Scientist: A valine in a target strand sits where the nanobody's CDR2, framework and CDR3 converge. The target is an anti-sigma factor antagonist from Streptomycetaceae.

Its sequence is: MAPLAVEVRRTPSNAAVCTLSGDLDIETLEPAREALDHLLAQRPPALVVDLGRVDFCDSSGLNLLLQTRMAAAEADLPFHLAALSGPVRHLLELTGAKAVFTIHDTVDAALPADR

The starting nanobody is: EVQLLESGGGLVQAGDSLRLSCAASGRTSSDDSYGWFRQAPGKEREFVAAIRPSGTILYYADSVKGRFTISRDNAKNTVYLQMNSLKPEDTAIYYCAADVDARNPLLFGEEDYDYWGQGTQVTVSS

Modelled complex:
Amino acid sequence: MAPLAVEVRRTPSNAAVCTLSGDLDIETLEPAREALDHLLAQRPPALVVDLGRVDFCDSSGLNLLLQTRMAAAEADLPFHLAALSGPVRHLLELTGAKAVFTIHDTVDAALPADR
Amino acid sequence: EVQLLESGGGLVQAGDSLRLSCAASGRTSSDDSYGWFRQAPGKEREFVAAIRPSGTILYYADSVKGRFTISRDNAKNTVYLQMNSLKPEDTAIYYCAADVDARNPLLFGEEDYDYWGQGTQVTVSS
Repeated sequence: MAPLAVEVRRTPSNAAVCTLSGDLDIETLEPAREALDHLLAQRPPALVVDLGRVDFCDSSGLNLLLQTRMAAAEADLPFHLAALSGPVRHLLELTGAKAVFTIHDTVDAALPADR
Repeated sequence: EVQLLESGGGLVQAGDSLRLSCAASGRTSSDDSYGWFRQAPGKEREFVAAIRPSGTILYYADSVKGRFTISRDNAKNTVYLQMNSLKPEDTAIYYCAADVDARNPLLFGEEDYDYWGQGTQVTVSS
């Protein structure tokens, strides 16, 4: 079991980027839930979840992402997934959940354009 | 009451690495959050990195992403900042700060911290 590491940063445009590394599953997801809940409460201009370093994701990890999307929609907050790793992409395709997320190839593509 | 003492600063050349340490003493707890800030000459003090009690939730300023790593050793009551690929713009006094009992959910602001160290100078020459 690989532990989950969660890295949070705010971009110059003040968007929030939450980078998840390791396994995102029933046993490891609580740090991610905590970080995402706190970020949602801050109401950033956008919330981006970077999934490029997620080695494994189960249905509980997917449910966290879906719950976060629903909470962001309730708050009228743009919510994006970025840089899907193979395991995450496969799970989203297998479950049909890919259609409900806004997904970008890279974190930079998900960020609001600087002017 | 918590006392914080930074160490490990110095003069290095661009591209070098340094590791800062912050020794915490007094009424310290594994349940505290810690952060690093820096202040360059003529600038406001700015957030660099922070770490929550578990060590699994980390915060970074965008300007140091991928170059700096924060970590903690609860057995030694010490927080570290590993600084790689240093640039002249990283030149600053670096301060350690503590948020007792991790009372603040996000750690980007100076107001989120209860105690501060005296700082250690890092100078990066080109």

Colleague: Every structure and binding effect here comes from a computational model, not from measurement. Numbering is sequential along each chain, rather than by an antibody scheme. That valine is V8. Binder residues T56, L58 and Y60 pair with its strand through backbone hydrogen bonds, while CDR3 reaches the neighboring helix.

Scientist: Binder I57, in CDR2, rests against P31 and E34 of that helix. Is I57V enhancing, neutral or detrimental for affinity?

Colleague: Detrimental, by prediction, with no reliable binding pose. The shorter valine may reach the helix less well in this design.

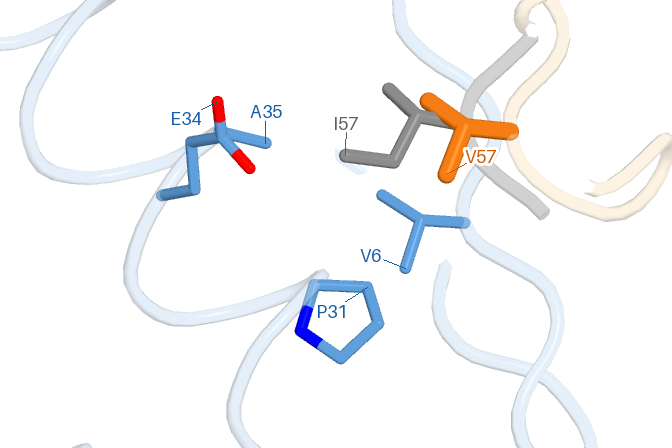
I57V near target V6, P31, E34 and A35, with the old side chain gray, the new one orange and target residues blue. Here and below, any dashes link polar atoms that lie close in one sampled model; the text counts only contacts that most of the models share.

Scientist: Binder P105, in CDR3, touches target H38. Does P105V strengthen or weaken the complex?

Colleague: It is predicted to weaken it, and the placement becomes uncertain. Valine may give up proline's backbone restraint without adding useful reach.

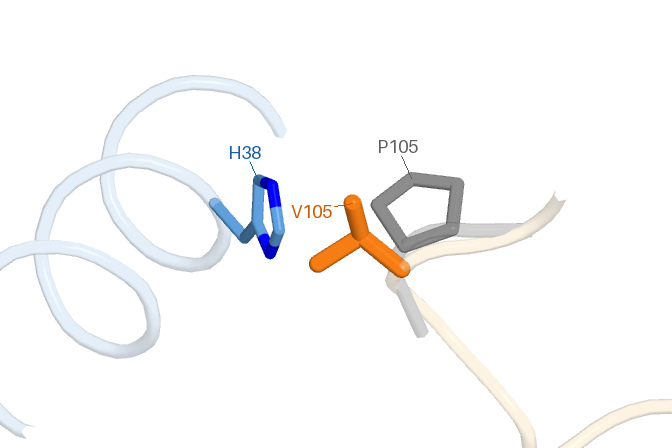
P105V overlaid on the earlier design's pose, beside target H38.

Scientist: Take I57V with P105F, changing the binder residues that meet target P31, E34 and H38. Is this variant predicted to be the better binder?

Colleague: Yes, predicted better, and it becomes the running best. F105 lies across target E34, A35 and H38, while V57 shifts to target V6. Binder R52 loses its salt bridge to E34. Since I57V alone hurts, the gain probably comes from the broad aromatic ring covering the helix.

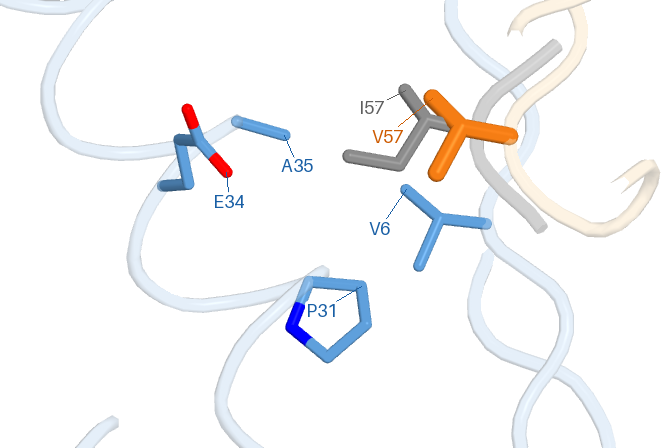
I57V with target V6, P31, E34 and A35.

Scientist: Binder F108, in CDR3, lies against target V8, R9 and R10. Would F108Y bind less well than the running best?

Colleague: Yes, far less well in the model, which finds no convincing arrangement. The added hydroxyl may crowd the strand or be buried without a hydrogen-bond partner.

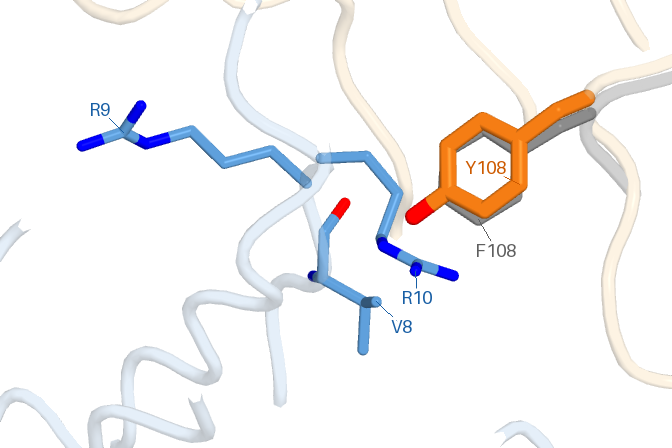
F108Y with target V8, R9 and R10.

Scientist: Binder L58 in CDR2 makes backbone bonds to target V6 and V8 and touches E7, while F105 covers the helix. Would L58I with F105L bind less well?

Colleague: Yes, predicted binding is far poorer, with no dependable pose. Isoleucine branches nearer the backbone and leucine lacks the ring, but this pair cannot separate their effects.

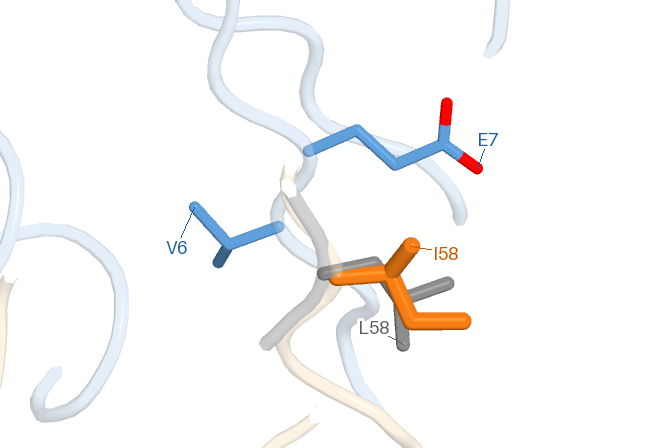
L58I with target V6 and E7.

Scientist: Say what F105L alone does to the interaction, replacing the ring against target E34, A35 and H38.

Colleague: It greatly loosens the predicted interaction, leaving the contacts unresolved. Leucine is hydrophobic too, so the ring's size and flat face probably matter. Because this substitution is so damaging alone, the effect of L58I remains unknown.

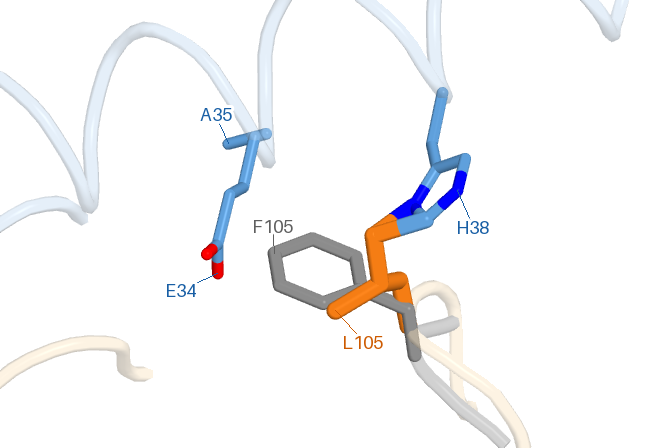
F105L with target E34, A35 and H38.

Scientist: Binder L106, also in CDR3, touches target Q42 in the running best. How would you classify L106V for affinity?

Colleague: As strongly detrimental in the prediction, with no trustworthy placement. Valine is shorter and may fail to reach that end of the helix.

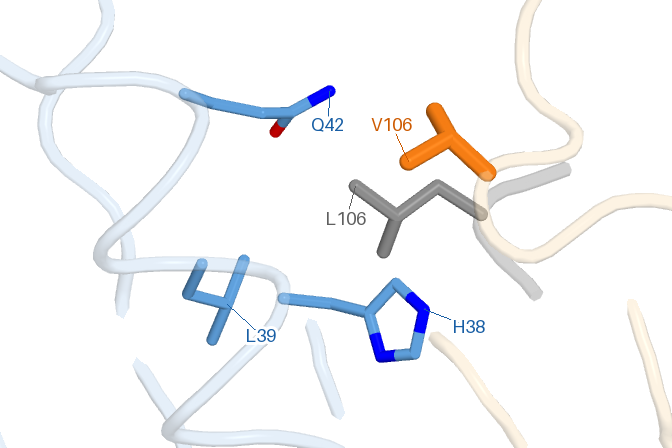
L106V overlaid on the earlier design's pose, with target H38, L39 and Q42.

Scientist: Binder T56, in CDR2, makes a backbone hydrogen bond with target V6. Does T56L strengthen or weaken the complex?

Colleague: It strengthens the modelled complex and is carried forward. L56 keeps the backbone bond and also meets target P3. A larger nonpolar side chain plausibly suits that proline ring, extending the contact beyond the strand.

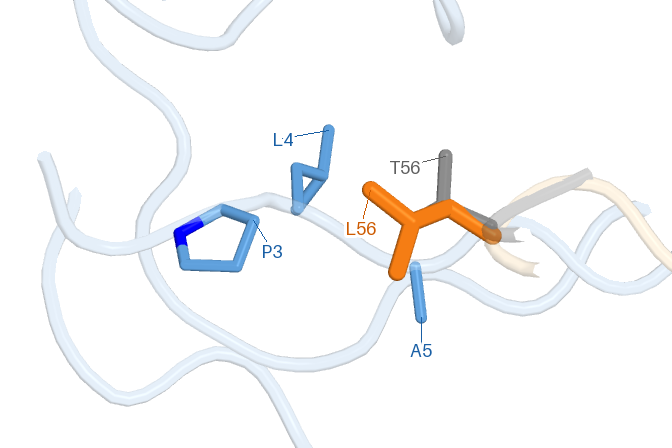
T56L with target P3, L4 and A5.

Scientist: With L56 in place, return to binder F105, against target E34, A35 and H38. Is the F105L variant predicted to be the better binder here?

Colleague: No, predicted far worse, again without a settled pose. The gain at position 56 apparently cannot make up for losing the ring on the helix.

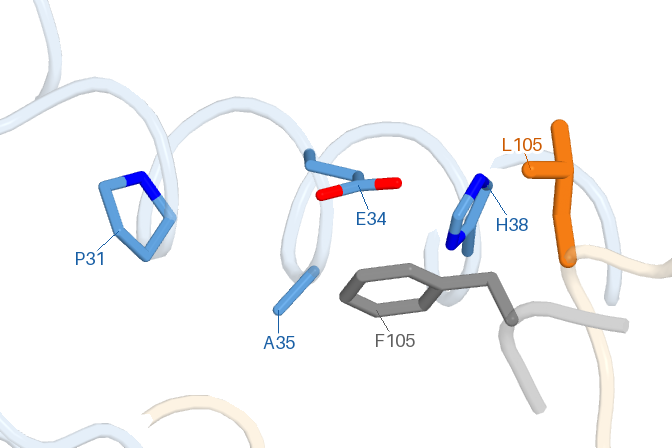
F105L with target P31, E34, A35 and H38.

Scientist: Binder L56 touches target P3 and bonds to the V6 backbone. Does L56G make this a weaker binder?

Colleague: Yes, much weaker by prediction, and no clear binding arrangement emerges. Glycine could still form the backbone bond, but it removes the side chain and may leave this segment too flexible to pair well.

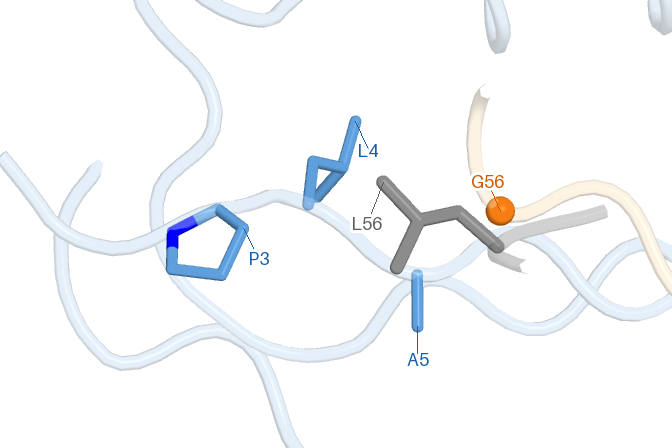
L56G with target P3, L4 and A5.

Scientist: Binder L58 pairs with target V6 and V8 and leans on E7. Would L58M bind less well than the running best?

Colleague: No, it is expected to bind better, and it becomes the running best. M58 has the same partners, so the contacts don't explain the gain. Perhaps its flexible, unbranched side chain fits more easily along E7.

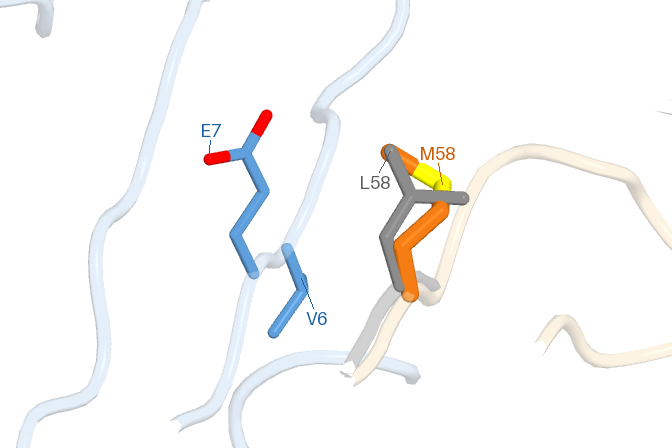
L58M with target V6 and E7.

Scientist: Binder R52, in CDR2, now has no persistent target contact. Say what R52N does to the interaction.

Colleague: It loosens the computed interaction. N52 has no lasting contact either. Losing positive charge near target E34 might matter, but that is an inference.

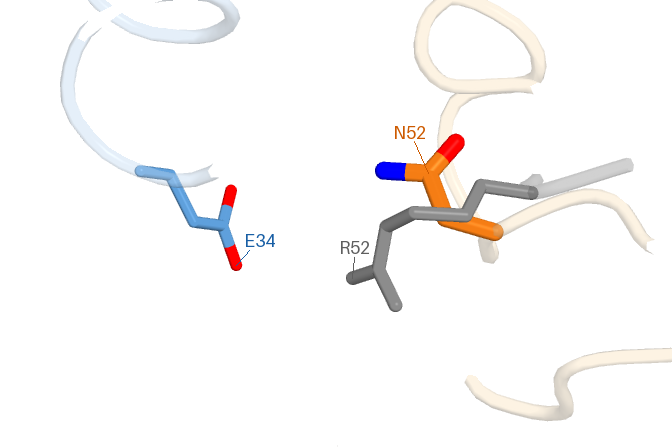
R52N with target E34.

Scientist: Combine R52N with D99T in CDR3, where neither original binder residue consistently touches the target. Enhancing, neutral or detrimental?

Colleague: Detrimental to predicted affinity. N52 hydrogen-bonds to target E34, and binder L56 and V57 reach P31. However, binder M58, D62 and F105 lose contact with target E7, T11 and A35, respectively. The interface seems to shift, with the new contacts failing to repay the losses.

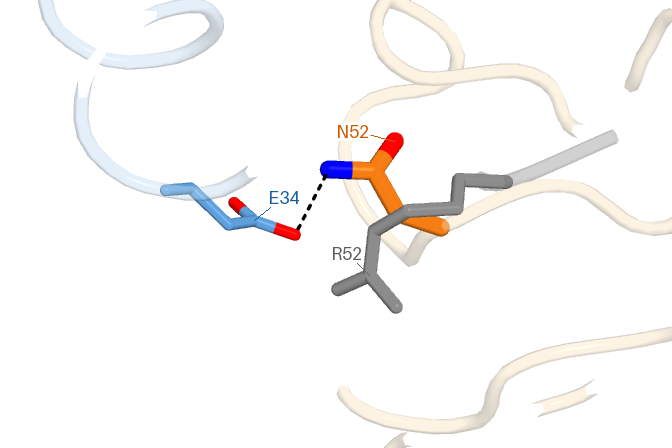
R52N in the paired variant, with target E34.

Scientist: Binder S33, in CDR1, has no regular partner on the target. Does S33N strengthen or weaken the complex?

Colleague: It does neither appreciably in the model, so S33 stays. N33 also lacks a stable contact, which probably explains why this polar exchange is tolerated.

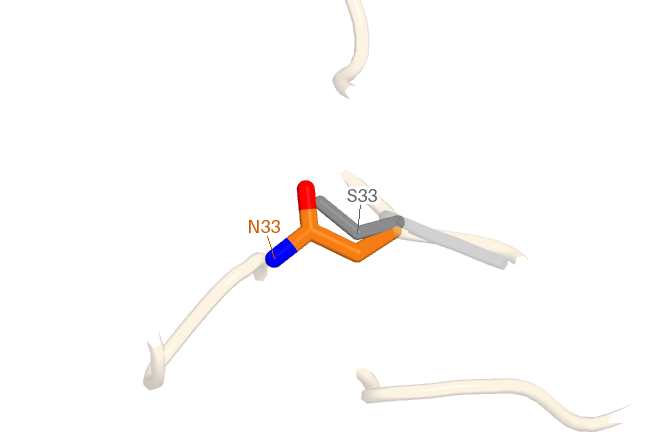
S33N, with no target residue close enough to draw.

Scientist: Pair D31R in CDR1 with R52N. Neither binder position holds a steady contact. Is that variant predicted to be the better binder?

Colleague: No, predicted worse. Neither new residue engages the target, and binder M58 and D62 lose their contacts with target E7 and T11. R52N is unfavorable alone, so the loss cannot be pinned on D31R.

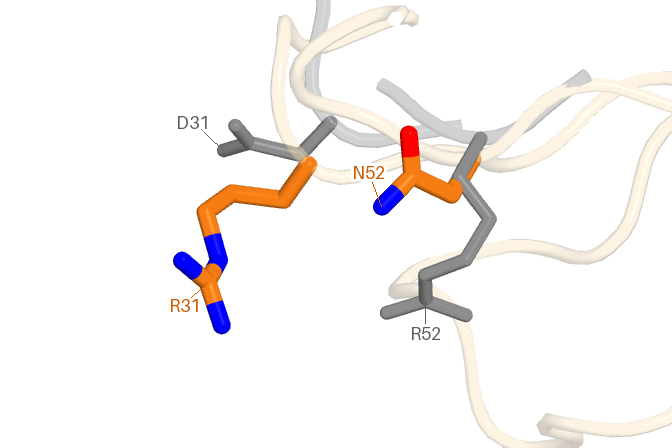
R52N and D31R, with no target residue close enough to draw.

Scientist: Binder D99 has no sustained target contact. Does D99T alone make this a weaker binder?

Colleague: Yes, much weaker in the prediction. T99 gains no stable contact, but binder F105 loses target E34 and A35, and binder L106 loses H38. Binder R52 regains its E34 salt bridge and V57 meets target P31, without compensating. D99 may help hold CDR3 in shape against the helix, since both variants carrying T99 lose the contact between F105 and A35.

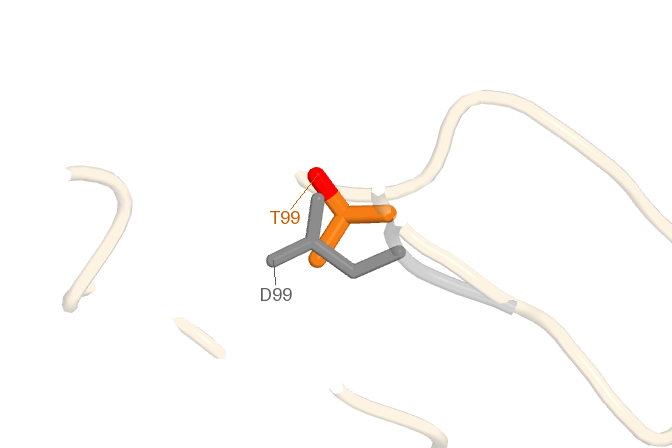
D99T, with no target residue close enough to draw.

Scientist: Binder V57 sits against target V6. Would restoring isoleucine with V57I bind less well than the running best?

Colleague: No, about as well by prediction, so V57 stays. I57 touches target P31 instead, and binder M58 loses target E7. Isoleucine's advantage in the starting design seems to depend on its surroundings, perhaps fading once F105 covers the helix.

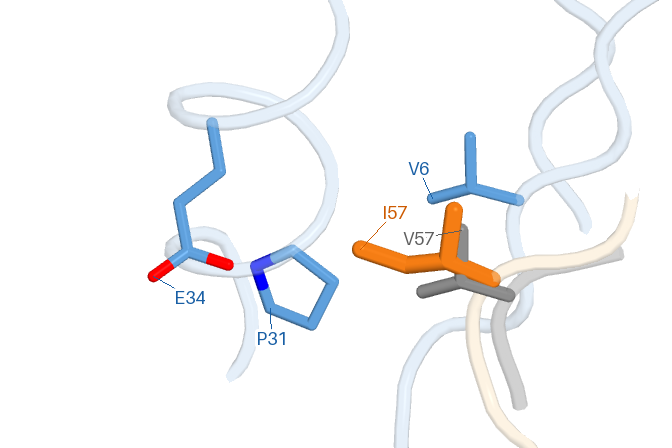
V57I with target V6, P31 and E34.

Scientist: Which design is best overall?

Colleague: The one carrying T56L, I57V, L58M and P105F. It is predicted to bind far better than the start, with a confidently modelled interface, although L56's contact with target P3 does not persist in it.

Its sequence is: EVQLLESGGGLVQAGDSLRLSCAASGRTSSDDSYGWFRQAPGKEREFVAAIRPSGLVMYYADSVKGRFTISRDNAKNTVYLQMNSLKPEDTAIYYCAADVDARNFLLFGEEDYDYWGQGTQVTVSS

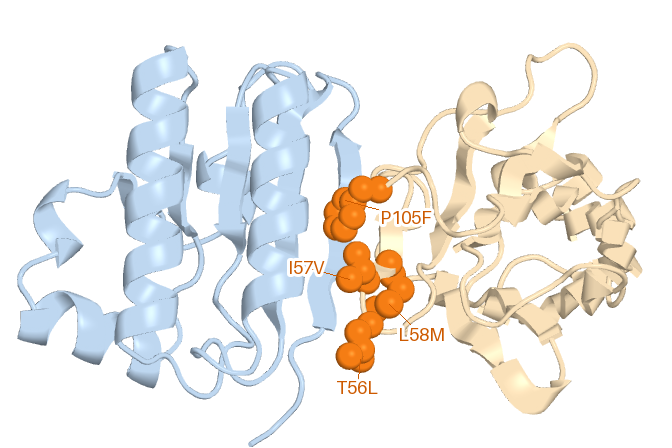
The whole final complex, with the target pale blue, the binder pale orange and side chains that differ from the start as orange spheres.

Scientist: What does this target want from a binder?

Colleague: The predictions favor backbone pairing with its strand and hydrophobic cover over its helix. Binder positions 56, 58 and 60 supply the pairing to target V6 and V8, with leucine preferred at 56 and methionine at 58. Either valine or isoleucine serves at 57 in the final setting. Binder Y59 and Y60 also lie against the strand, and D62 forms a salt bridge with target R9, though no variant tests those three.

In CDR3, the predictions favor phenylalanine at 105 across target E34, A35 and H38, leucine at 106 against H38, L39 and Q42, and phenylalanine at 108 beside V8, R9 and R10. They disfavor smaller aliphatic residues at 105 or 106, a ring hydroxyl at 108 and glycine at 56. They also favor keeping binder R52 and D99, even though neither steadily touches the target in the final design.